# Tuning a minibinder against a Haloplanus thioredoxin

The starting design is a helical minibinder of 93 residues, set against a thioredoxin family protein from an unclassified Haloplanus, or possibly one domain of it. All structures here, and all gains, losses and ties in binding, are computed rather than measured.

Target: MTDTRTTDAPTPVRLDTAAALDRFVAAHDRALVEFYTAGCSACGAMEPVLGLVTEETGVPVAFVNPRGDPALIEDYDITRVPTLVVFEDGTPTDRLDDGFVGADRVVELLGYTDLL

Starting binder: SLEVFFRLIEAVKSKDYEEAKRLVKEIIRSGRVNELFRVVDEEVDPSYWPFFNALVAIYSSKNPRRMAKAFLRYYERRRDNEALIEMLRELLQ

The binder's third and fourth helices cover the target's Ser41 and Phe100. Binder Phe37 touches both, while Asn34 hydrogen-bonds to the backbone of the Phe100 loop. The fifth helix lies across the target's nonpolar Pro48, Val49 and Leu52, with arginines reaching its Glu55 and Glu56.

Each trial mutates the best design so far, called the template, and is compared with it.

## Trial 1: R78K

Does the R78K variant bind the target more tightly than the starting design does?

Prediction: Yes, more tightly.

Arg78, in the binder's fifth helix, has no lasting contact with the target. Lysine keeps the positive charge and only grazes the target's Glu47, too little to explain the gain. R78K enters the template.

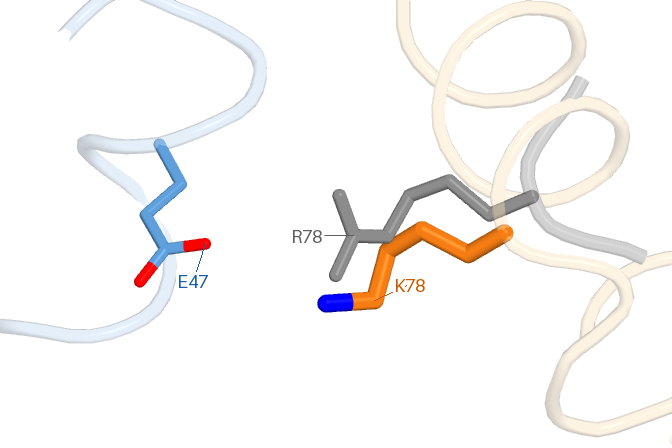
R78K near target Glu47, with the old side chain in gray, the new one in orange and the target in blue. These views use one predicted model apiece and draw its polar contacts as dashes; only those that persist from model to model count as bonds in the text.

## Trial 2: R77S

True or false: R77S would boost the binder's affinity for the target.

Prediction: False; affinity stays level.

Arg77, also in the fifth helix, forms a salt bridge with the target's Glu55, which the short serine cannot reach. The bridge seems dispensable, perhaps because binder Arg73 pairs with the same glutamate. The template keeps Arg77.

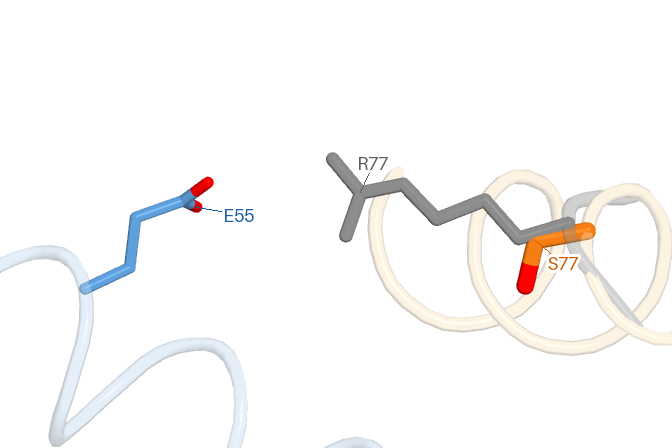
R77S and target Glu55.

## Trial 3: W49D

Up, down, or flat: binding after W49D?

Prediction: Flat.

Trp49, in the binder's fourth helix, rests against the target's Gly39, Cys40 and Ser41, whereas aspartate just brushes Ser41. The binder resettles: its third helix loses some contact with target Phe100, while its Ala57 meets that ring. These exchanges may offset each other. Trp49 stays.

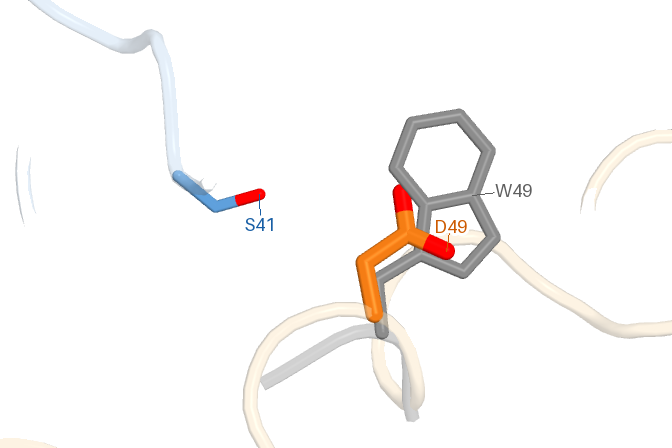
W49D beside target Ser41, with the old binder overlaid on the new pose.

## Trial 4: N34W

Does the N34W variant bind more tightly than the template?

Prediction: No, far less tightly.

Asn34, in the binder's third helix, lies against the target's Gly99 and hydrogen-bonds to the backbone of Asp98 and Phe100. Tryptophan holds none of these contacts. Exposed backbone probably suits a compact amide much better than a bulky ring, and the template retains Asn34.

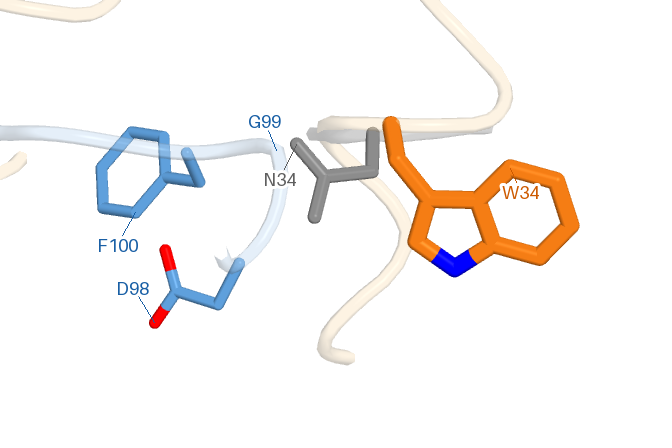
N34W at the target's Asp98, Gly99 and Phe100.

## Trial 5: F37L+K62Y

True or false: F37L+K62Y would raise affinity.

Prediction: False; affinity falls sharply.

Binder Phe37 spans the target's Ser41, Ala42 and Phe100, and its backbone hydrogen-bonds to Ser41. Leucine touches only Ala42. In the loop before the binder's fifth helix, Tyr62 keeps the lysine's backbone bond to target Asp104 but loses its packing there and its charge. Either mutation could be responsible, and neither is kept.

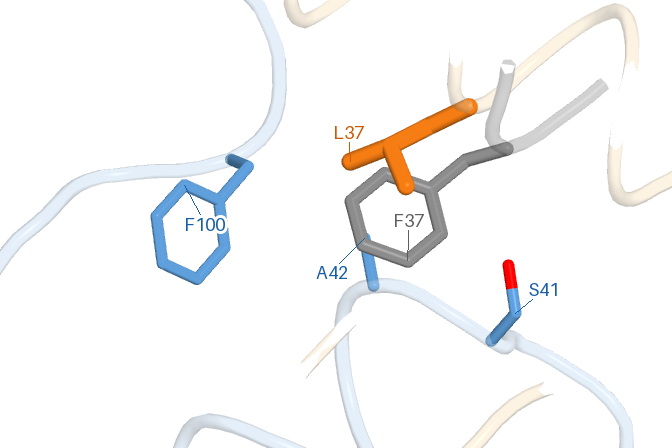
F37L with target Ser41, Ala42 and Phe100.

## Trial 6: W49L

Up, down, or flat: binding after W49L?

Prediction: Flat.

Like aspartate, leucine gives up the tryptophan's contacts and only skims the target's Ser41. The binder again moves, losing Asn34's hydrogen bonds while bringing Ala57 against target Phe100. With both a charged and a nonpolar replacement tolerated, the large ring looks optional. The template is unchanged.

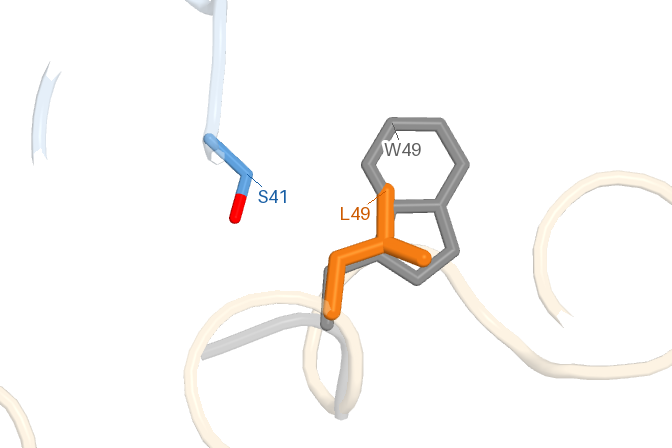
W49L beside target Ser41, with the old binder superimposed on the new pose.

## Trial 7: R73W

Does the R73W variant bind more tightly than the template?

Prediction: No, less tightly.

Arg73, in the binder's fifth helix, pairs with the target's Glu55. Tryptophan finds no stable contact, and binder Arg77 lets go of Glu55 too. Since losing Arg77's bridge alone was tolerated, the cost may come from leaving this acid without either partner. Arg73 stays.

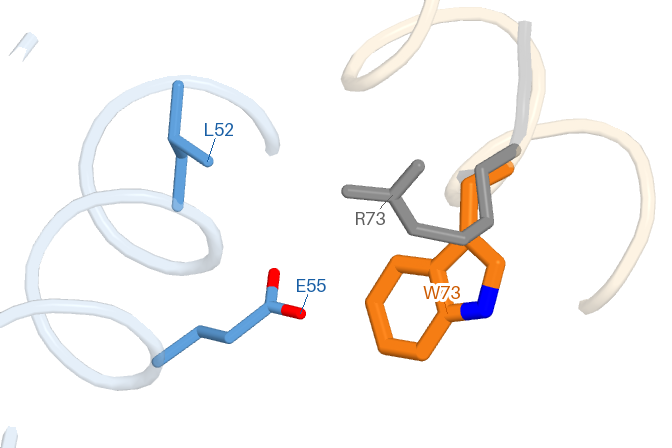
R73W near target Leu52 and Glu55.

## Trial 8: F37Y+F71M

True or false: F37Y+F71M would strengthen binding.

Prediction: False; affinity goes down.

Tyr37 preserves the phenylalanine's packing but loses the backbone hydrogen bond to target Ser41. In the fifth helix, Met71 keeps the target's Pro48 and releases Val49. Binder Met67 and Ala70 also come away from target Leu52. The loss cannot be pinned on one mutation, and both are dropped.

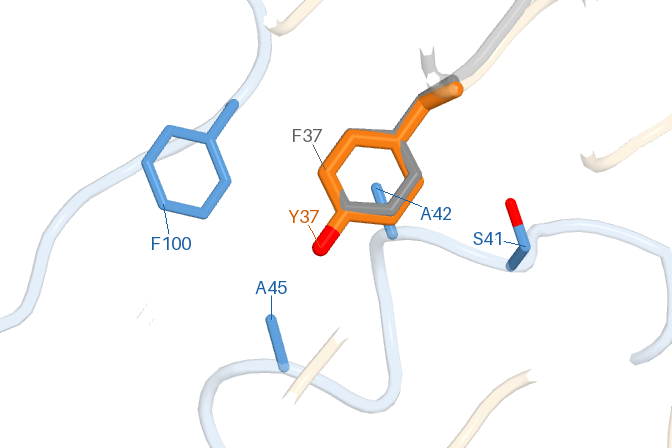
F37Y among target Ser41, Ala42, Ala45 and Phe100.

## Trial 9: M67A

Up, down, or flat: binding after M67A?

Prediction: Down, by a lot.

In the template, Met67 reaches from the fifth helix to the target's Leu52. Alanine is too short to do so, and the binder also loses hydrogen bonds from Asn53 to target Ser41 and from Arg66 to target Leu115. Methionine likely fills a hydrophobic gap and helps seat the binder, so it stays.

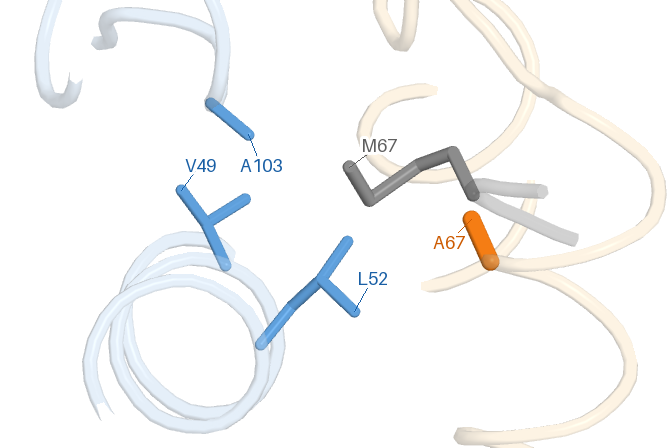
M67A facing target Val49, Leu52 and Ala103.

## Trial 10: A70D

Does the A70D variant bind more tightly than the template?

Prediction: No, less tightly.

Ala70, a turn further along the binder's helix, sits against the target's Leu52. Aspartate still touches it, but pressing a charge onto a nonpolar side chain is probably costly. Hydrogen bonds from binder Asn53 to target Ser41 and binder Tyr74 to target Glu47 also disappear. The template keeps alanine.

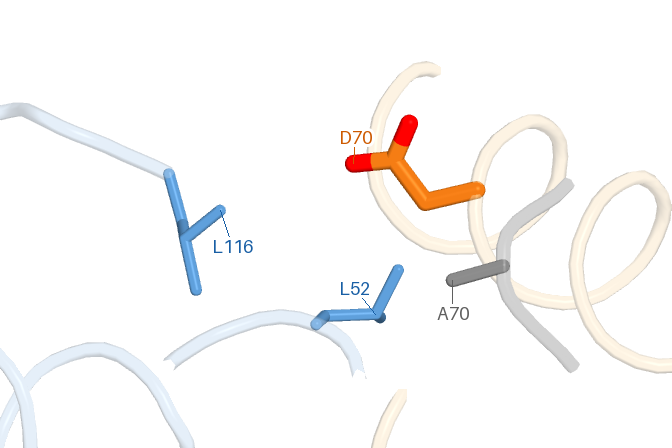
A70D with target Leu52 and Leu116.

## Trial 11: W49L+R66K

True or false: W49L+R66K would improve affinity.

Prediction: False; affinity drops steeply.

Leu49 again makes only glancing contact with target Ser41, and binder Asn53 loses its bond to that serine. In the fifth helix, Lys66 preserves the arginine's hydrogen bond to the backbone of target Leu115. W49L alone was neutral, which points to R66K or the combination, though the contacts offer no clear cause. Neither is adopted.

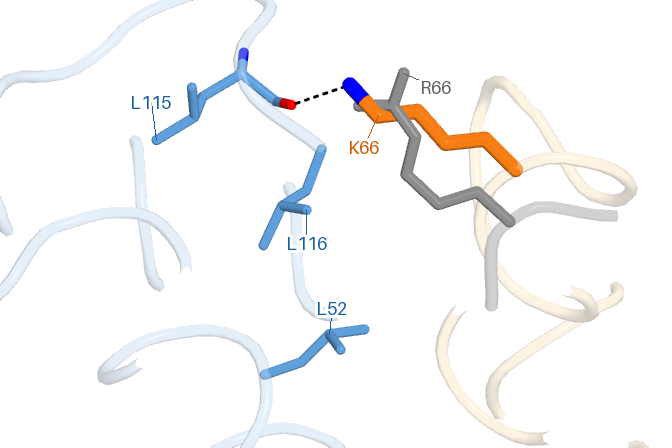
R66K near target Leu52, Leu115 and Leu116.

## Trial 12: N53Q+F71I

Up, down, or flat: binding after N53Q+F71I?

Prediction: Up.

In the binder's fourth helix, the longer Gln53 keeps the asparagine's bond to the backbone of target Ser41 and its contact with Gly44 and Ala45. Ile71 holds target Pro48 but not Val49.

Around them, binder Phe37 gains target Ala45, Ser60 gains Phe100 and Met67 gains Pro48, while binder Tyr74 loses its contacts. The helices may fit more snugly, but neither mutation can be credited alone. Both join the template.

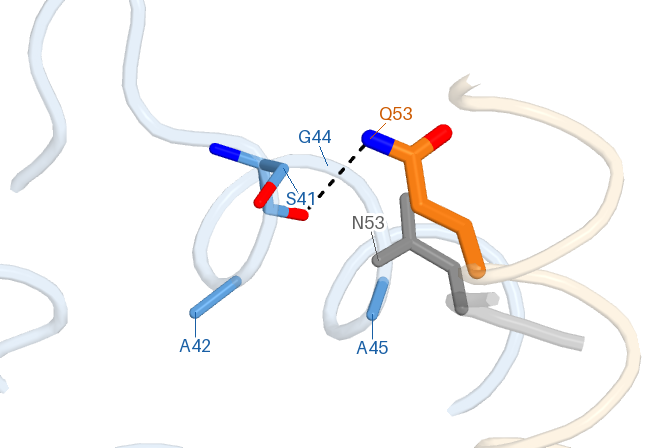
N53Q with target Ser41, Ala42, Gly44 and Ala45.

## Trial 13: E18R

Does the E18R variant bind more tightly than the template?

Prediction: No, just as tightly.

Position 18 is in the binder's second helix, away from the interface. Neither glutamate nor arginine engages the target, which presumably is why reversing the charge matters little. Glu18 stays.

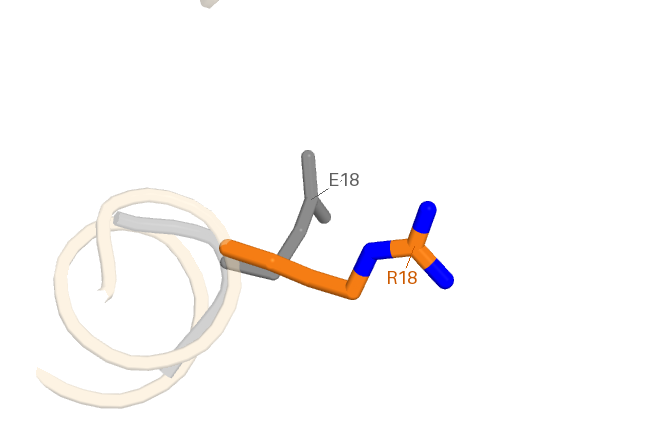
E18R, with no target residue close enough to show.

## Trial 14: S61Q

True or false: S61Q would boost affinity.

Prediction: True, affinity goes up.

Ser61, in the loop after the binder's fourth helix, makes no firm contact. Glutamine reaches far enough to hydrogen-bond to the backbone of target Ala103. That bond plausibly outweighs the contact that binder Lys62 loses with target Asp104. S61Q is carried forward.

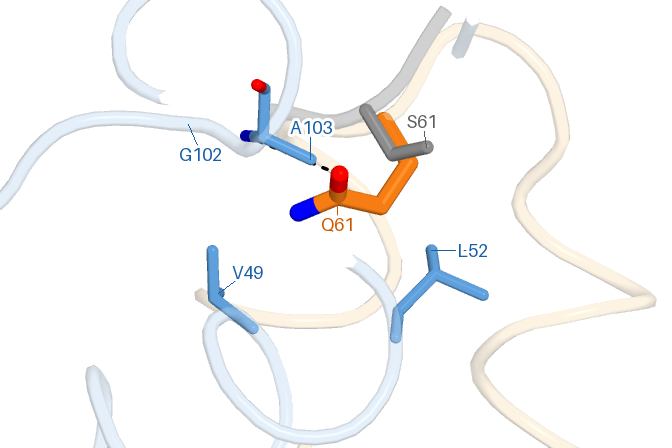
S61Q among target Val49, Leu52, Gly102 and Ala103.

## Trial 15: A57L

Up, down, or flat: binding after A57L?

Prediction: Flat.

Ala57, in the binder's fourth helix, lightly touches a nonpolar patch. Leucine presses into it, meeting target Ala45, Val49 and Phe100, and binder Gln61 adds bonds to target Asp104. However, binder Asn34, Phe37 and Ser60 each give up some contact, so the added bulk seems to trade one fit for another. Ala57 remains.

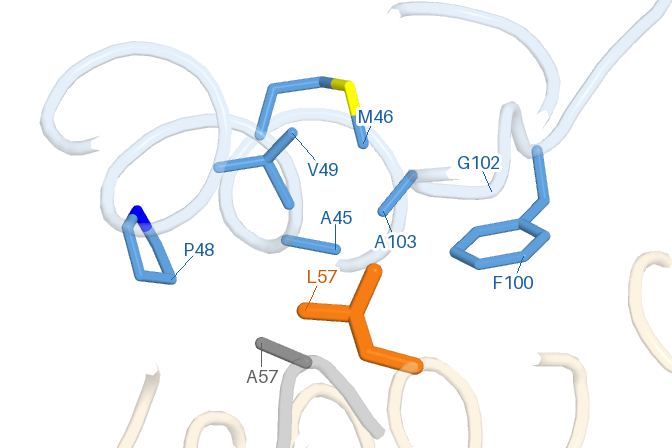
A57L in the patch around target Ala45, Val49 and Phe100.

## Trial 16: Q53E

Does the Q53E variant bind more tightly than the template?

Prediction: No, about as tightly.

Glutamate matches glutamine's shape and keeps its contact with target Ser41, Gly44 and Ala45. The hydrogen bond to Ser41's backbone goes, while binder Trp49 regains target Cys40. That bond appears not to be essential here. The template keeps Gln53.

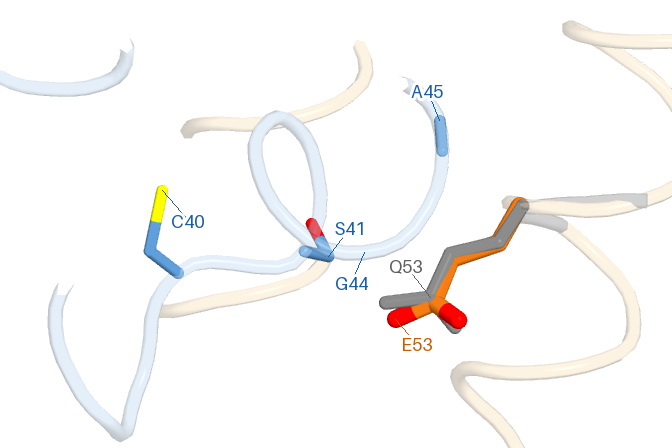
Q53E with target Cys40, Ser41, Gly44 and Ala45.

## Trial 17: K62R

True or false: K62R would increase affinity.

Prediction: False; affinity stays level.

Binder Lys62 now forms a salt bridge with target Asp114 and leans on Leu116. Arginine pairs with Asp104 instead, still touching Leu116 and bonding to its backbone. Swapping one acidic partner for another looks like an even exchange, and Lys62 stays.

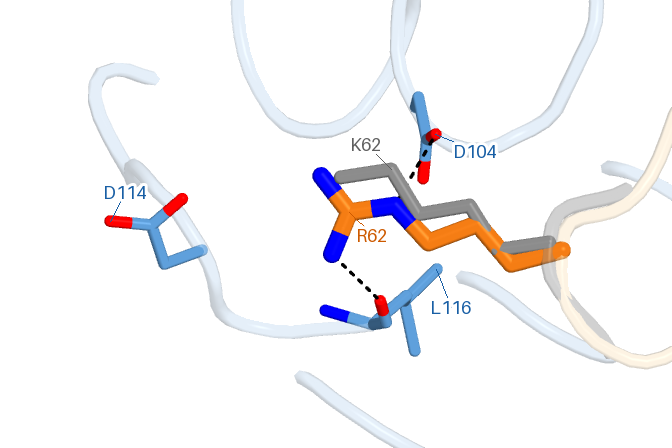
K62R with target Asp104, Asp114 and Leu116.

## The best design

The overall best is the template from trial 14, carrying N53Q+S61Q+F71I+R78K. It is predicted to bind far better than the starting design, and its interface is modelled with confidence.

Final binder: SLEVFFRLIEAVKSKDYEEAKRLVKEIIRSGRVNELFRVVDEEVDPSYWPFFQALVAIYSQKNPRRMAKAILRYYERKRDNEALIEMLRELLQ

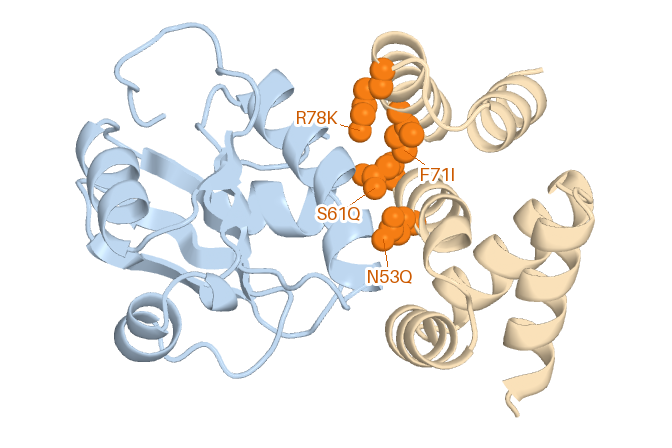
The final complex, with the target in pale blue, the binder in pale orange and the mutated side chains as orange spheres.

## What this target wants

The predictions favor compact amides facing the target's exposed backbone: binder Asn34 at Asp98 and Phe100, and Gln61 at Ala103. They also favor a long nonpolar side chain at binder position 67, where methionine covers the target's Pro48, Val49 and Leu52.

Binder Phe37, spanning target Ser41 and Phe100, and Arg66, pairing with target Glu55 and Glu56 in the final model, look worth preserving, although each was changed only alongside another mutation. Gln53 and Ile71 are likewise favored as a pair. Lys78 is preferred for no evident structural reason, and either lysine or arginine suits position 62, near the target's aspartates.

The predictions argue against tryptophan at binder position 34, a shortened side chain at 67, an acid at 70 and tryptophan in place of Arg73, even though the last two positions make no lasting contact in the final model. Positions 18, 49, 57 and 77 tolerate the single mutations tried, with no predicted gain.